Q: How does a nanobody grip a helical surface where greasy side chains lie among charged and polar ones? It has to cover the former while compensating the latter for the water they lose. The target is the NIF system FeS cluster assembly NifU N-terminal domain-containing protein from Pediococcus stilesii.

Target sequence: MLESYTHQVELRNVECGDSFQVFALVEERQIKKISFVGEGCIISKASASMMIDSIHGTKIENIQKQVENFQNMILNKPFDENSLGDLVAFKSLNQFPTRVRCGMLPWHALIQILEEINE

Starting nanobody: QVQLVESGGGLVQAGGSLRLSCAASRRKYFFEIMAWFRQAPGKEREFVAKIDTISGSTTYGDSVKGRFTISRDNAEYLVYLQMDSLKPEDTAVYYCAATYVFSRGTGEEYFKYWGQGTQVTVSS

Backbone model:
Amino acid sequence: MLESYTHQVELRNVECGDSFQVFALVEERQIKKISFVGEGCIISKASASMMIDSIHGTKIENIQKQVENFQNMILNKPFDENSLGDLVAFKSLNQFPTRVRCGMLPWHALIQILEEINE
Amino acid sequence: QVQLVESGGGLVQAGGSLRLSCAASRRKYFFEIMAWFRQAPGKEREFVAKIDTISGSTTYGDSVKGRFTISRDNAEYLVYLQMDSLKPEDTAVYYCAATYVFSRGTGEEYFKYWGQGTQVTVSS
Repeated sequence: MLESYTHQVELRNVECGDSFQVFALVEERQIKKISFVGEGCIISKASASMMIDSIHGTKIENIQKQVENFQNMILNKPFDENSLGDLVAFKSLNQFPTRVRCGMLPWHALIQILEEINE
Repeated sequence: QVQLVESGGGLVQAGGSLRLSCAASRRKYFFEIMAWFRQAPGKEREFVAKIDTISGSTTYGDSVKGRFTISRDNAEYLVYLQMDSLKPEDTAVYYCAATYVFSRGTGEEYFKYWGQGTQVTVSS
């Protein structure tokens, strides 16, 4: 857990029992650090870990682009496969709504943090 | 920051139809649940309909079942409310609402994002 953070979001997916708190340190419109704390299924945990690896050390506009890419993949919309890299492993989730929610949960938390940065 | 924007409201004769639509001001991110609420003069805001944008599952308030249809366009991040067989009692301000996190509930407390509302007036 981050001891010093500027943004915090709590999310719960009642269908898979996931409950996360997300802490982000944002400085100069850049996410410097981000961490997840809580309980989650394997899909949510894997998604969160790989999401962080994908966006670590990048600027907000690049993070927004990755979020849109992952979201598009899950929704069967055109997306940049090279930009997602290993995250493409989650493409099959879109066949199962419950699994989609687990996979998207960390990304929804990131989206809410991104929206708060613009406030 | 995300603003929901309703459109399609107006004046219509009883028995007529209207189609409302709702879009986020930034059409970048999808919400897992989108919904419509309404508030008539002197009444509390009431649930009208909701749609699960992932599964397509829908839920309706008792007073509108069989007359209203909620639907979505995930490609454009839009949600619609088709209102048929309109009655003067349907006169209200209609609000679009949304949340990123799934809930089976229909109360206002489950929805984080709200539009400014669009007026629907049904005359006899």

A: The structures and binding effects discussed here are all calculated, with nothing measured. Numbering is sequential along each chain and follows no antibody scheme.

Q: What happens to the starting design with S55R in CDR2 and F102W in CDR3?

A: The pair is predicted to be very harmful. Binder Ser55 originally rests against target Pro97, and binder Phe102 against target Glu15 and Arg101. The mutant has no reliable pose. Both replacements add bulk and might crowd the site, but their effects cannot be separated.

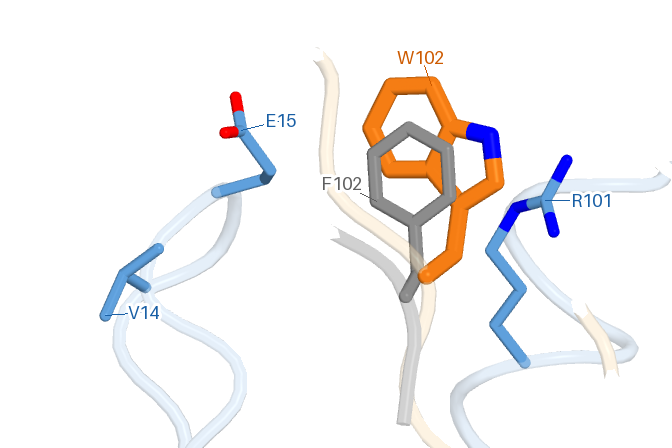
F102W beside target Val14, Glu15 and Arg101, with the old side chain gray, the new one orange and target residues blue. Here and below, any dashes link polar atoms that lie close in one sampled model; the discussion ignores those that don't recur across predictions.

Q: And I54L, in CDR2?

A: It is predicted to be harmless, with no real gain. Leucine keeps the contacts with target Val100 and Arg101, although both it and binder Ser55 lose target Pro97. An equally large hydrophobic side chain seems to suffice, and the starting design stays.

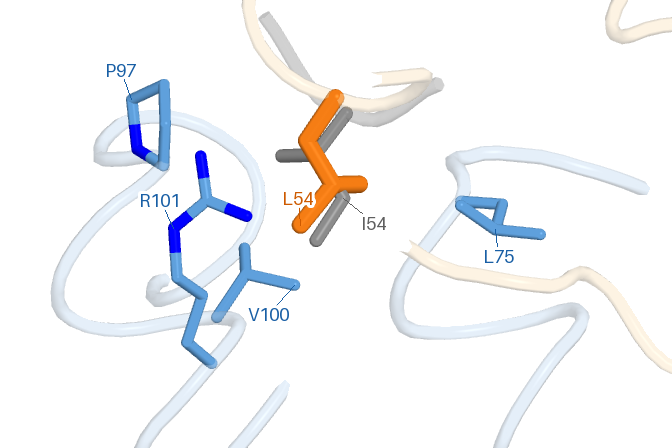
I54L with target Leu75, Pro97, Val100 and Arg101.

Q: What about D52R, in the same loop?

A: The modelled interface deteriorates severely. Binder Asp52 forms a salt bridge with target Arg101, and the mutant cannot be placed with confidence. Reversing the charge probably turns that attraction into repulsion.

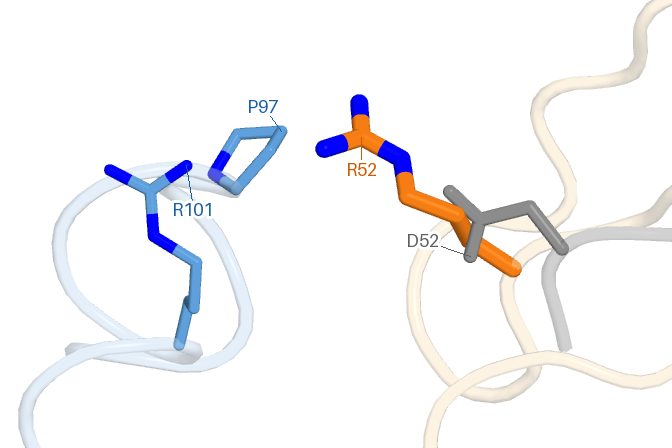
D52R with target Pro97 and Arg101.

Q: How does F30Y in CDR1 fare with Y100K in CDR3?

A: Together they are predicted to destabilize the complex greatly. Binder Phe30 lies against target Gln71, Leu75, Met104 and His108, while binder Tyr100 covers target His108, Ile111, Gln112 and Glu115. No dependable pose remains. Burying either a hydroxyl or a charge against nonpolar surface could be costly.

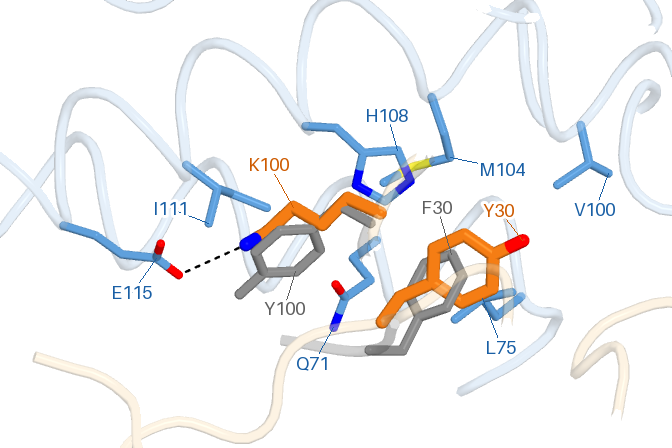
F30Y and Y100K with target Gln71, Leu75, Met104, His108, Ile111 and Glu115.

Q: What does Y100L do?

A: The modelled interface improves, making this the best design so far. Leucine keeps the backbone hydrogen bond to target His108 and the packing against His108 and Ile111, but gives up target Gln112 and the hydrogen bond to Glu115. Binder Val2 and Tyr29 now hydrogen-bond to that glutamate, and binder Arg27 to target Gln64, while a few CDR1 packing contacts go. The smaller side chain may cover the nonpolar patch while leaving room for its neighbours.

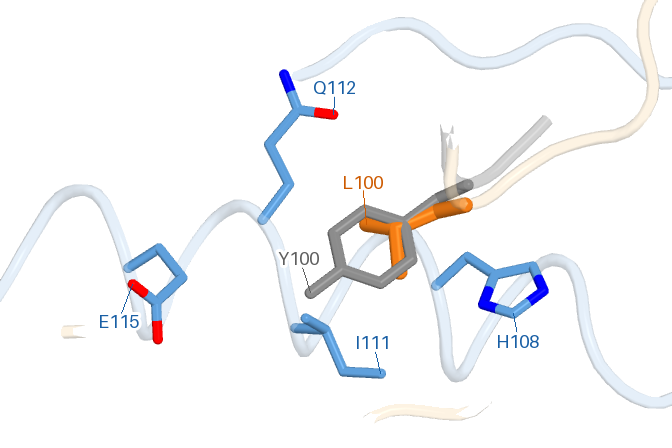
Y100L with target His108, Ile111, Gln112 and Glu115.

Q: Building on that, what about I54M with L100N?

A: This mutant is predicted to destabilize the complex severely, and its pose is uncertain. Binder Ile54 had touched target Pro97, Val100 and Arg101, and binder Leu100 target His108 and Ile111. A polar asparagine plausibly suits Ile111 poorly, but the more flexible methionine may share the blame.

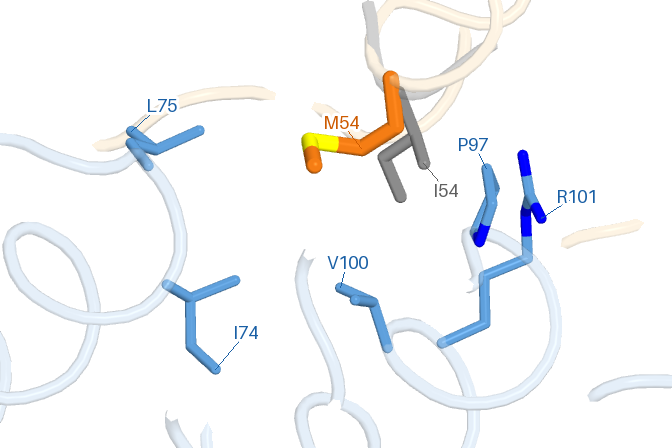
I54M with target Ile74, Leu75, Pro97, Val100 and Arg101.

Q: And F30I with F102Y?

A: The pair is predicted to be helpful, and both are carried forward. Like the phenylalanine before it, binder Ile30 meets target Gln71, Ile74, Leu75 and Met104, with a backbone hydrogen bond to Gln71. Binder Tyr102 likewise keeps target Val14, Glu15 and Arg101. Elsewhere, binder Glu32 and Ile54 gain target Met104 and binder Tyr29 regains target Val67, while some framework contacts lapse. The loops may settle more closely around Met104, though neither replacement can be credited alone.

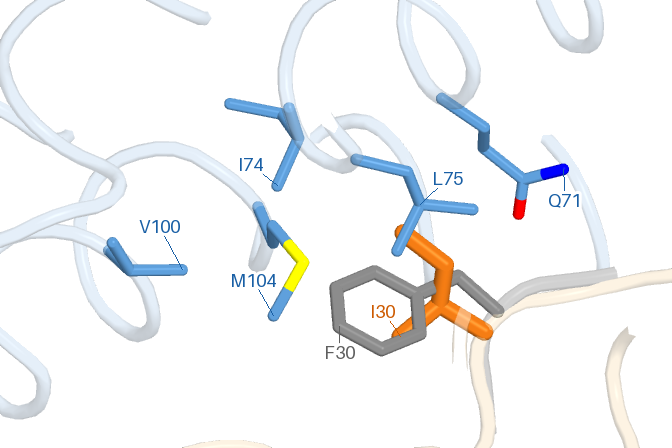
F30I with target Gln71, Ile74, Leu75, Val100 and Met104.

Q: What comes of Y102L and Y110D, both in CDR3?

A: They are predicted to stabilize the complex, giving a new best design so far. Binder Leu102 touches the same target Val14, Glu15 and Arg101, so a ring appears unnecessary. Binder position 110 has no lasting contact before or after, and binder Gln1 loses a hydrogen bond to the backbone of target Asn118. These contacts do not explain the gain.

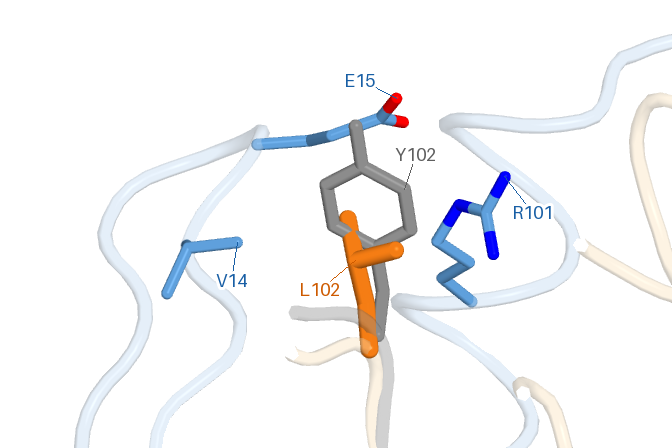
Y102L with target Val14, Glu15 and Arg101.

Q: What about T106Y, also in CDR3?

A: It is predicted to be harmful. Neither threonine nor tyrosine holds a steady contact with the target, so the cause is unclear. An effect on loop shape is possible.

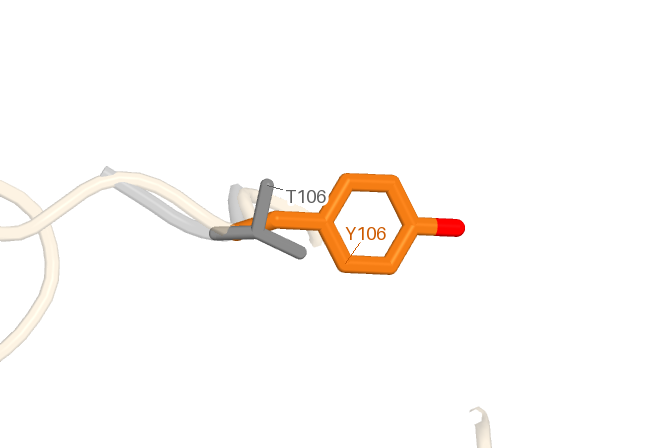
T106Y, with no target residue near enough to be drawn.

Q: How do L102W and Y113F compare with the best design so far?

A: The modelled interface deteriorates. Tryptophan meets the same three target residues as leucine, and binder position 113 only grazes target Glu115 with or without its hydroxyl. Binder Arg104 loses target Val14, perhaps displaced by the large indole, though the two replacements are not separated.

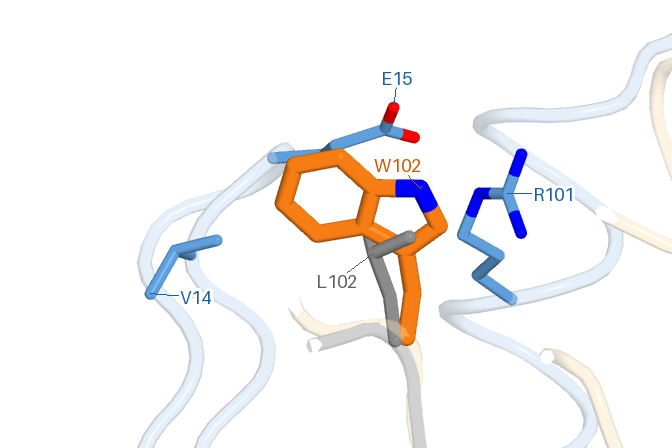
L102W with target Val14, Glu15 and Arg101.

Q: And I54L together with Y113V?

A: This combination is predicted to destabilize the complex. Binder Leu54 keeps target Val100 and Arg101 but loses Pro97 and Met104. Binder Val113 lacks the tyrosine's faint contact with target Glu115, and binder Glu32 stops packing against target His108. Since I54L was tolerated in the starting design, suspicion leans toward Y113V.

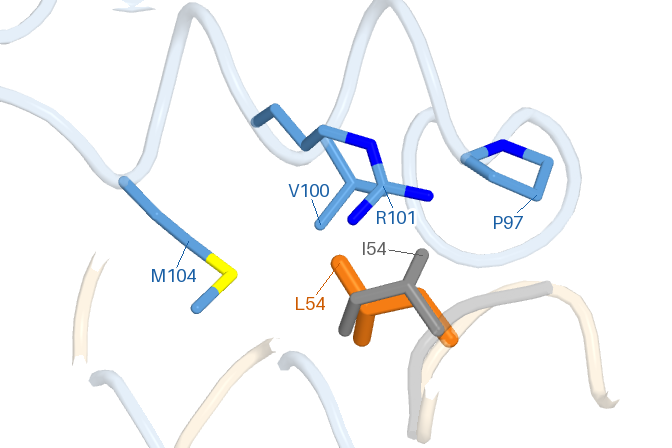
I54L with target Pro97, Val100, Arg101 and Met104.

Q: What does R104I do in CDR3?

A: The replacement is predicted to be harmful. Both side chains touch target Val14, so the contacts offer no clear reason. A branched, greasy residue may be ill suited to a spot near target Glu15.

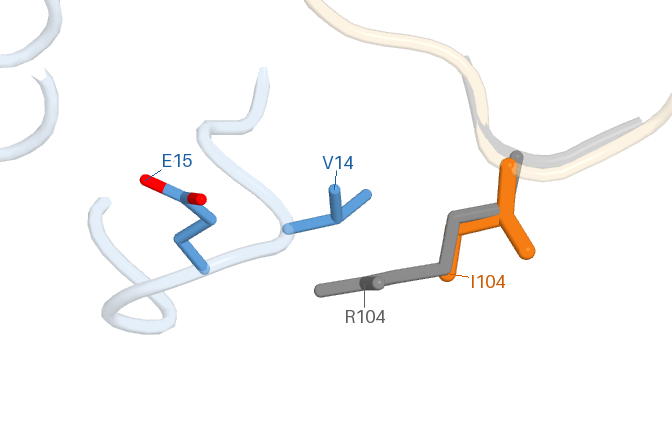
R104I with target Val14 and Glu15.

Q: What about R104D with E109G?

A: The modelled interface is essentially unchanged, and the mutant is not kept. Binder Asp104 loses target Val14, and binder position 109 makes no regular contact either way. Unless the glycine compensates, neither a positive charge at 104 nor its contact with Val14 seems essential.

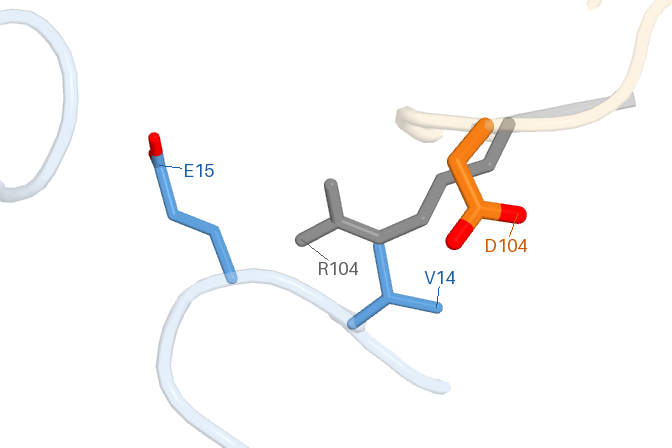
R104D with target Val14 and Glu15.

Q: And I54L with G107S in CDR3?

A: The pair is predicted to be harmless, without being an advance. Binder Leu54 again loses target Pro97 and Met104, and binder Glu32 also loses Met104, while binder Gln1 picks up target Glu119. Binder position 107 forms no persistent contact and apparently accepts a small side chain.

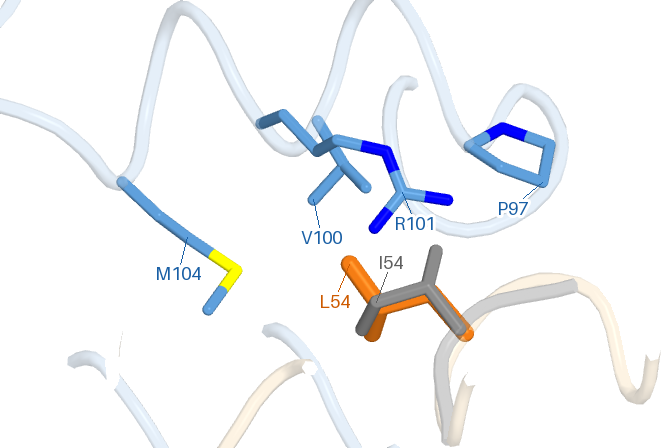
I54L with target Pro97, Val100, Arg101 and Met104.

Q: What does I54L do alone in the best design so far?

A: It leaves the predicted stability of the complex about the same, so isoleucine stays. Leucine retains only target Val100 and Arg101, suggesting that reaching Pro97 and Met104 from here is dispensable. This also points to Y113V as the likely liability in the earlier pair.

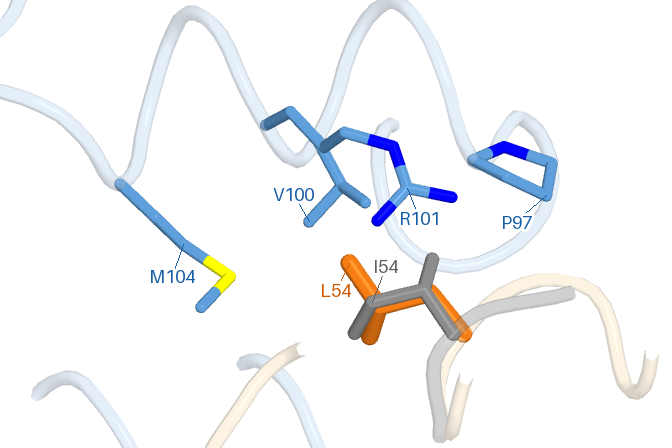
I54L with target Pro97, Val100, Arg101 and Met104.

Q: How about S55M with V101H, in CDR2 and CDR3?

A: The modelled interface deteriorates sharply. Binder Met55 reaches target Pro97 and Thr98, where serine only brushed Arg101. Binder Val101 had nestled among target Leu11, Leu105 and His108, but histidine keeps just Leu11. Binder Ile30 loses target Ile74 and Met104, and binder Asp52 comes near the like charge of target Glu15. Despite a few new contacts, the binder seems to shift, perhaps because histidine fits valine's niche badly or because methionine pushes on CDR2.

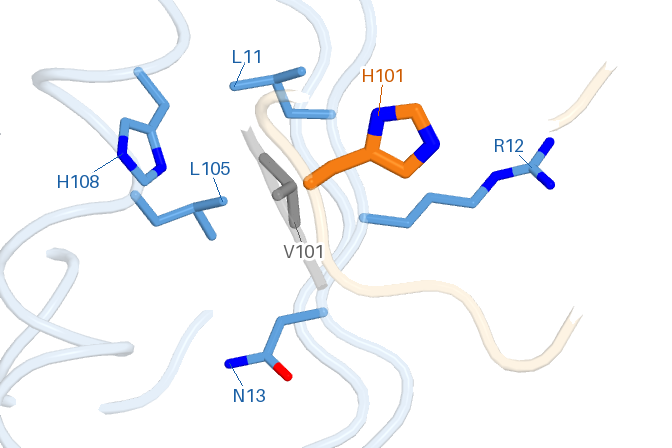
V101H with target Leu11, Arg12, Asn13, Leu105 and His108.

Q: What happens with I30L and D52Y?

A: They are predicted to be strongly harmful. Binder Tyr52 hardly reaches target Arg101, so that salt bridge is gone. Binder Leu30 gains a backbone hydrogen bond to target His108 but loses Ile74 and Met104, and binder Glu32 and Ile54 lose Met104 too. A new salt bridge from binder Lys112 to target Glu116 does not make up for this. Losing the aspartate is a plausible cause, consistent with D52R, but the leucine may contribute.

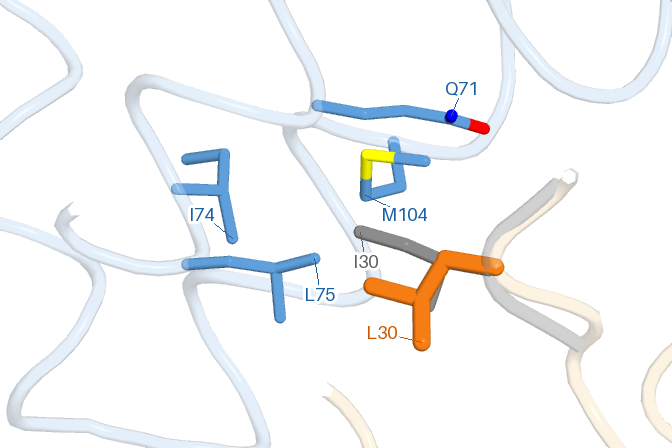
I30L with target Gln71, Ile74, Leu75 and Met104.

Q: And I30K with I54V?

A: A large destabilization of the complex is predicted, with no trustworthy pose. Lysine would bring a charge to where binder Ile30 meets target Ile74, Leu75 and Met104, and valine shortens the side chain facing target Val100 and Arg101. The buried charge is the likelier problem, though that is an inference.

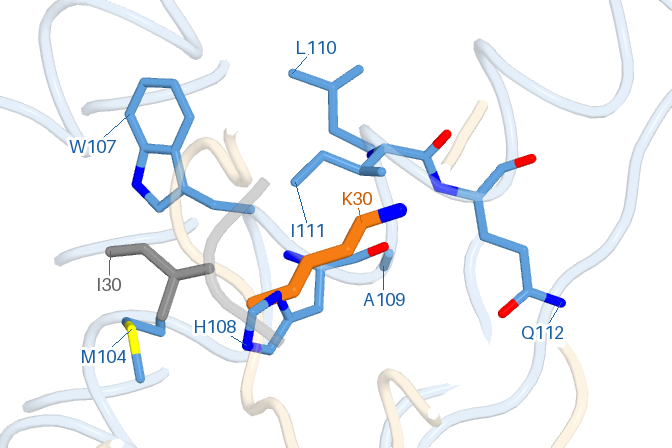
I30K, with the mutant overlaid on the earlier design's pose, and target Met104, Trp107, His108, Ile111 and Gln112.

Q: Which design comes out best overall?

A: The one carrying F30I, Y100L, F102L and Y110D. Its interface is modelled with confidence and is predicted to be far better than the starting one.

Final sequence: QVQLVESGGGLVQAGGSLRLSCAASRRKYIFEIMAWFRQAPGKEREFVAKIDTISGSTTYGDSVKGRFTISRDNAEYLVYLQMDSLKPEDTAVYYCAATLVLSRGTGEEDFKYWGQGTQVTVSS

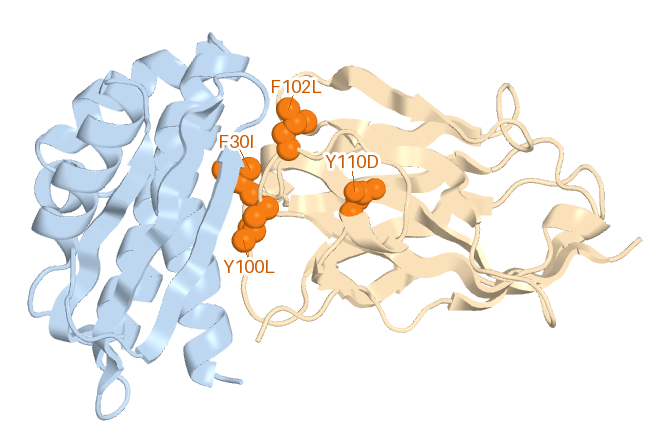
The whole final complex, with the target pale blue, the binder pale orange and side chains that differ from the start as orange spheres.

Q: So what does this target want from a binder?

A: The predictions favor medium-sized aliphatic side chains on its nonpolar patches. These are binder Ile30 against target Ile74, Leu75 and Met104, binder Leu100 against target His108 and Ile111, and binder Val101 against target Leu11 and Leu105. Binder Leu102 suits the surface by target Val14, and either isoleucine or leucine serves at binder position 54, by target Val100.

They also favor keeping binder Asp52 and Glu32 paired with target Arg101, although Glu32 was never varied. Backbone hydrogen bonds to target Gln71 and His108 persist from the starting design to the final one.

The predictions argue against losing the acid at binder position 52, and against isoleucine at 104 or tyrosine at 106. More tentatively, since these came in pairs, they disfavor polar or charged side chains at binder positions 30, 100 and 101, long ones at 55, tryptophan at 102 and valine at 113.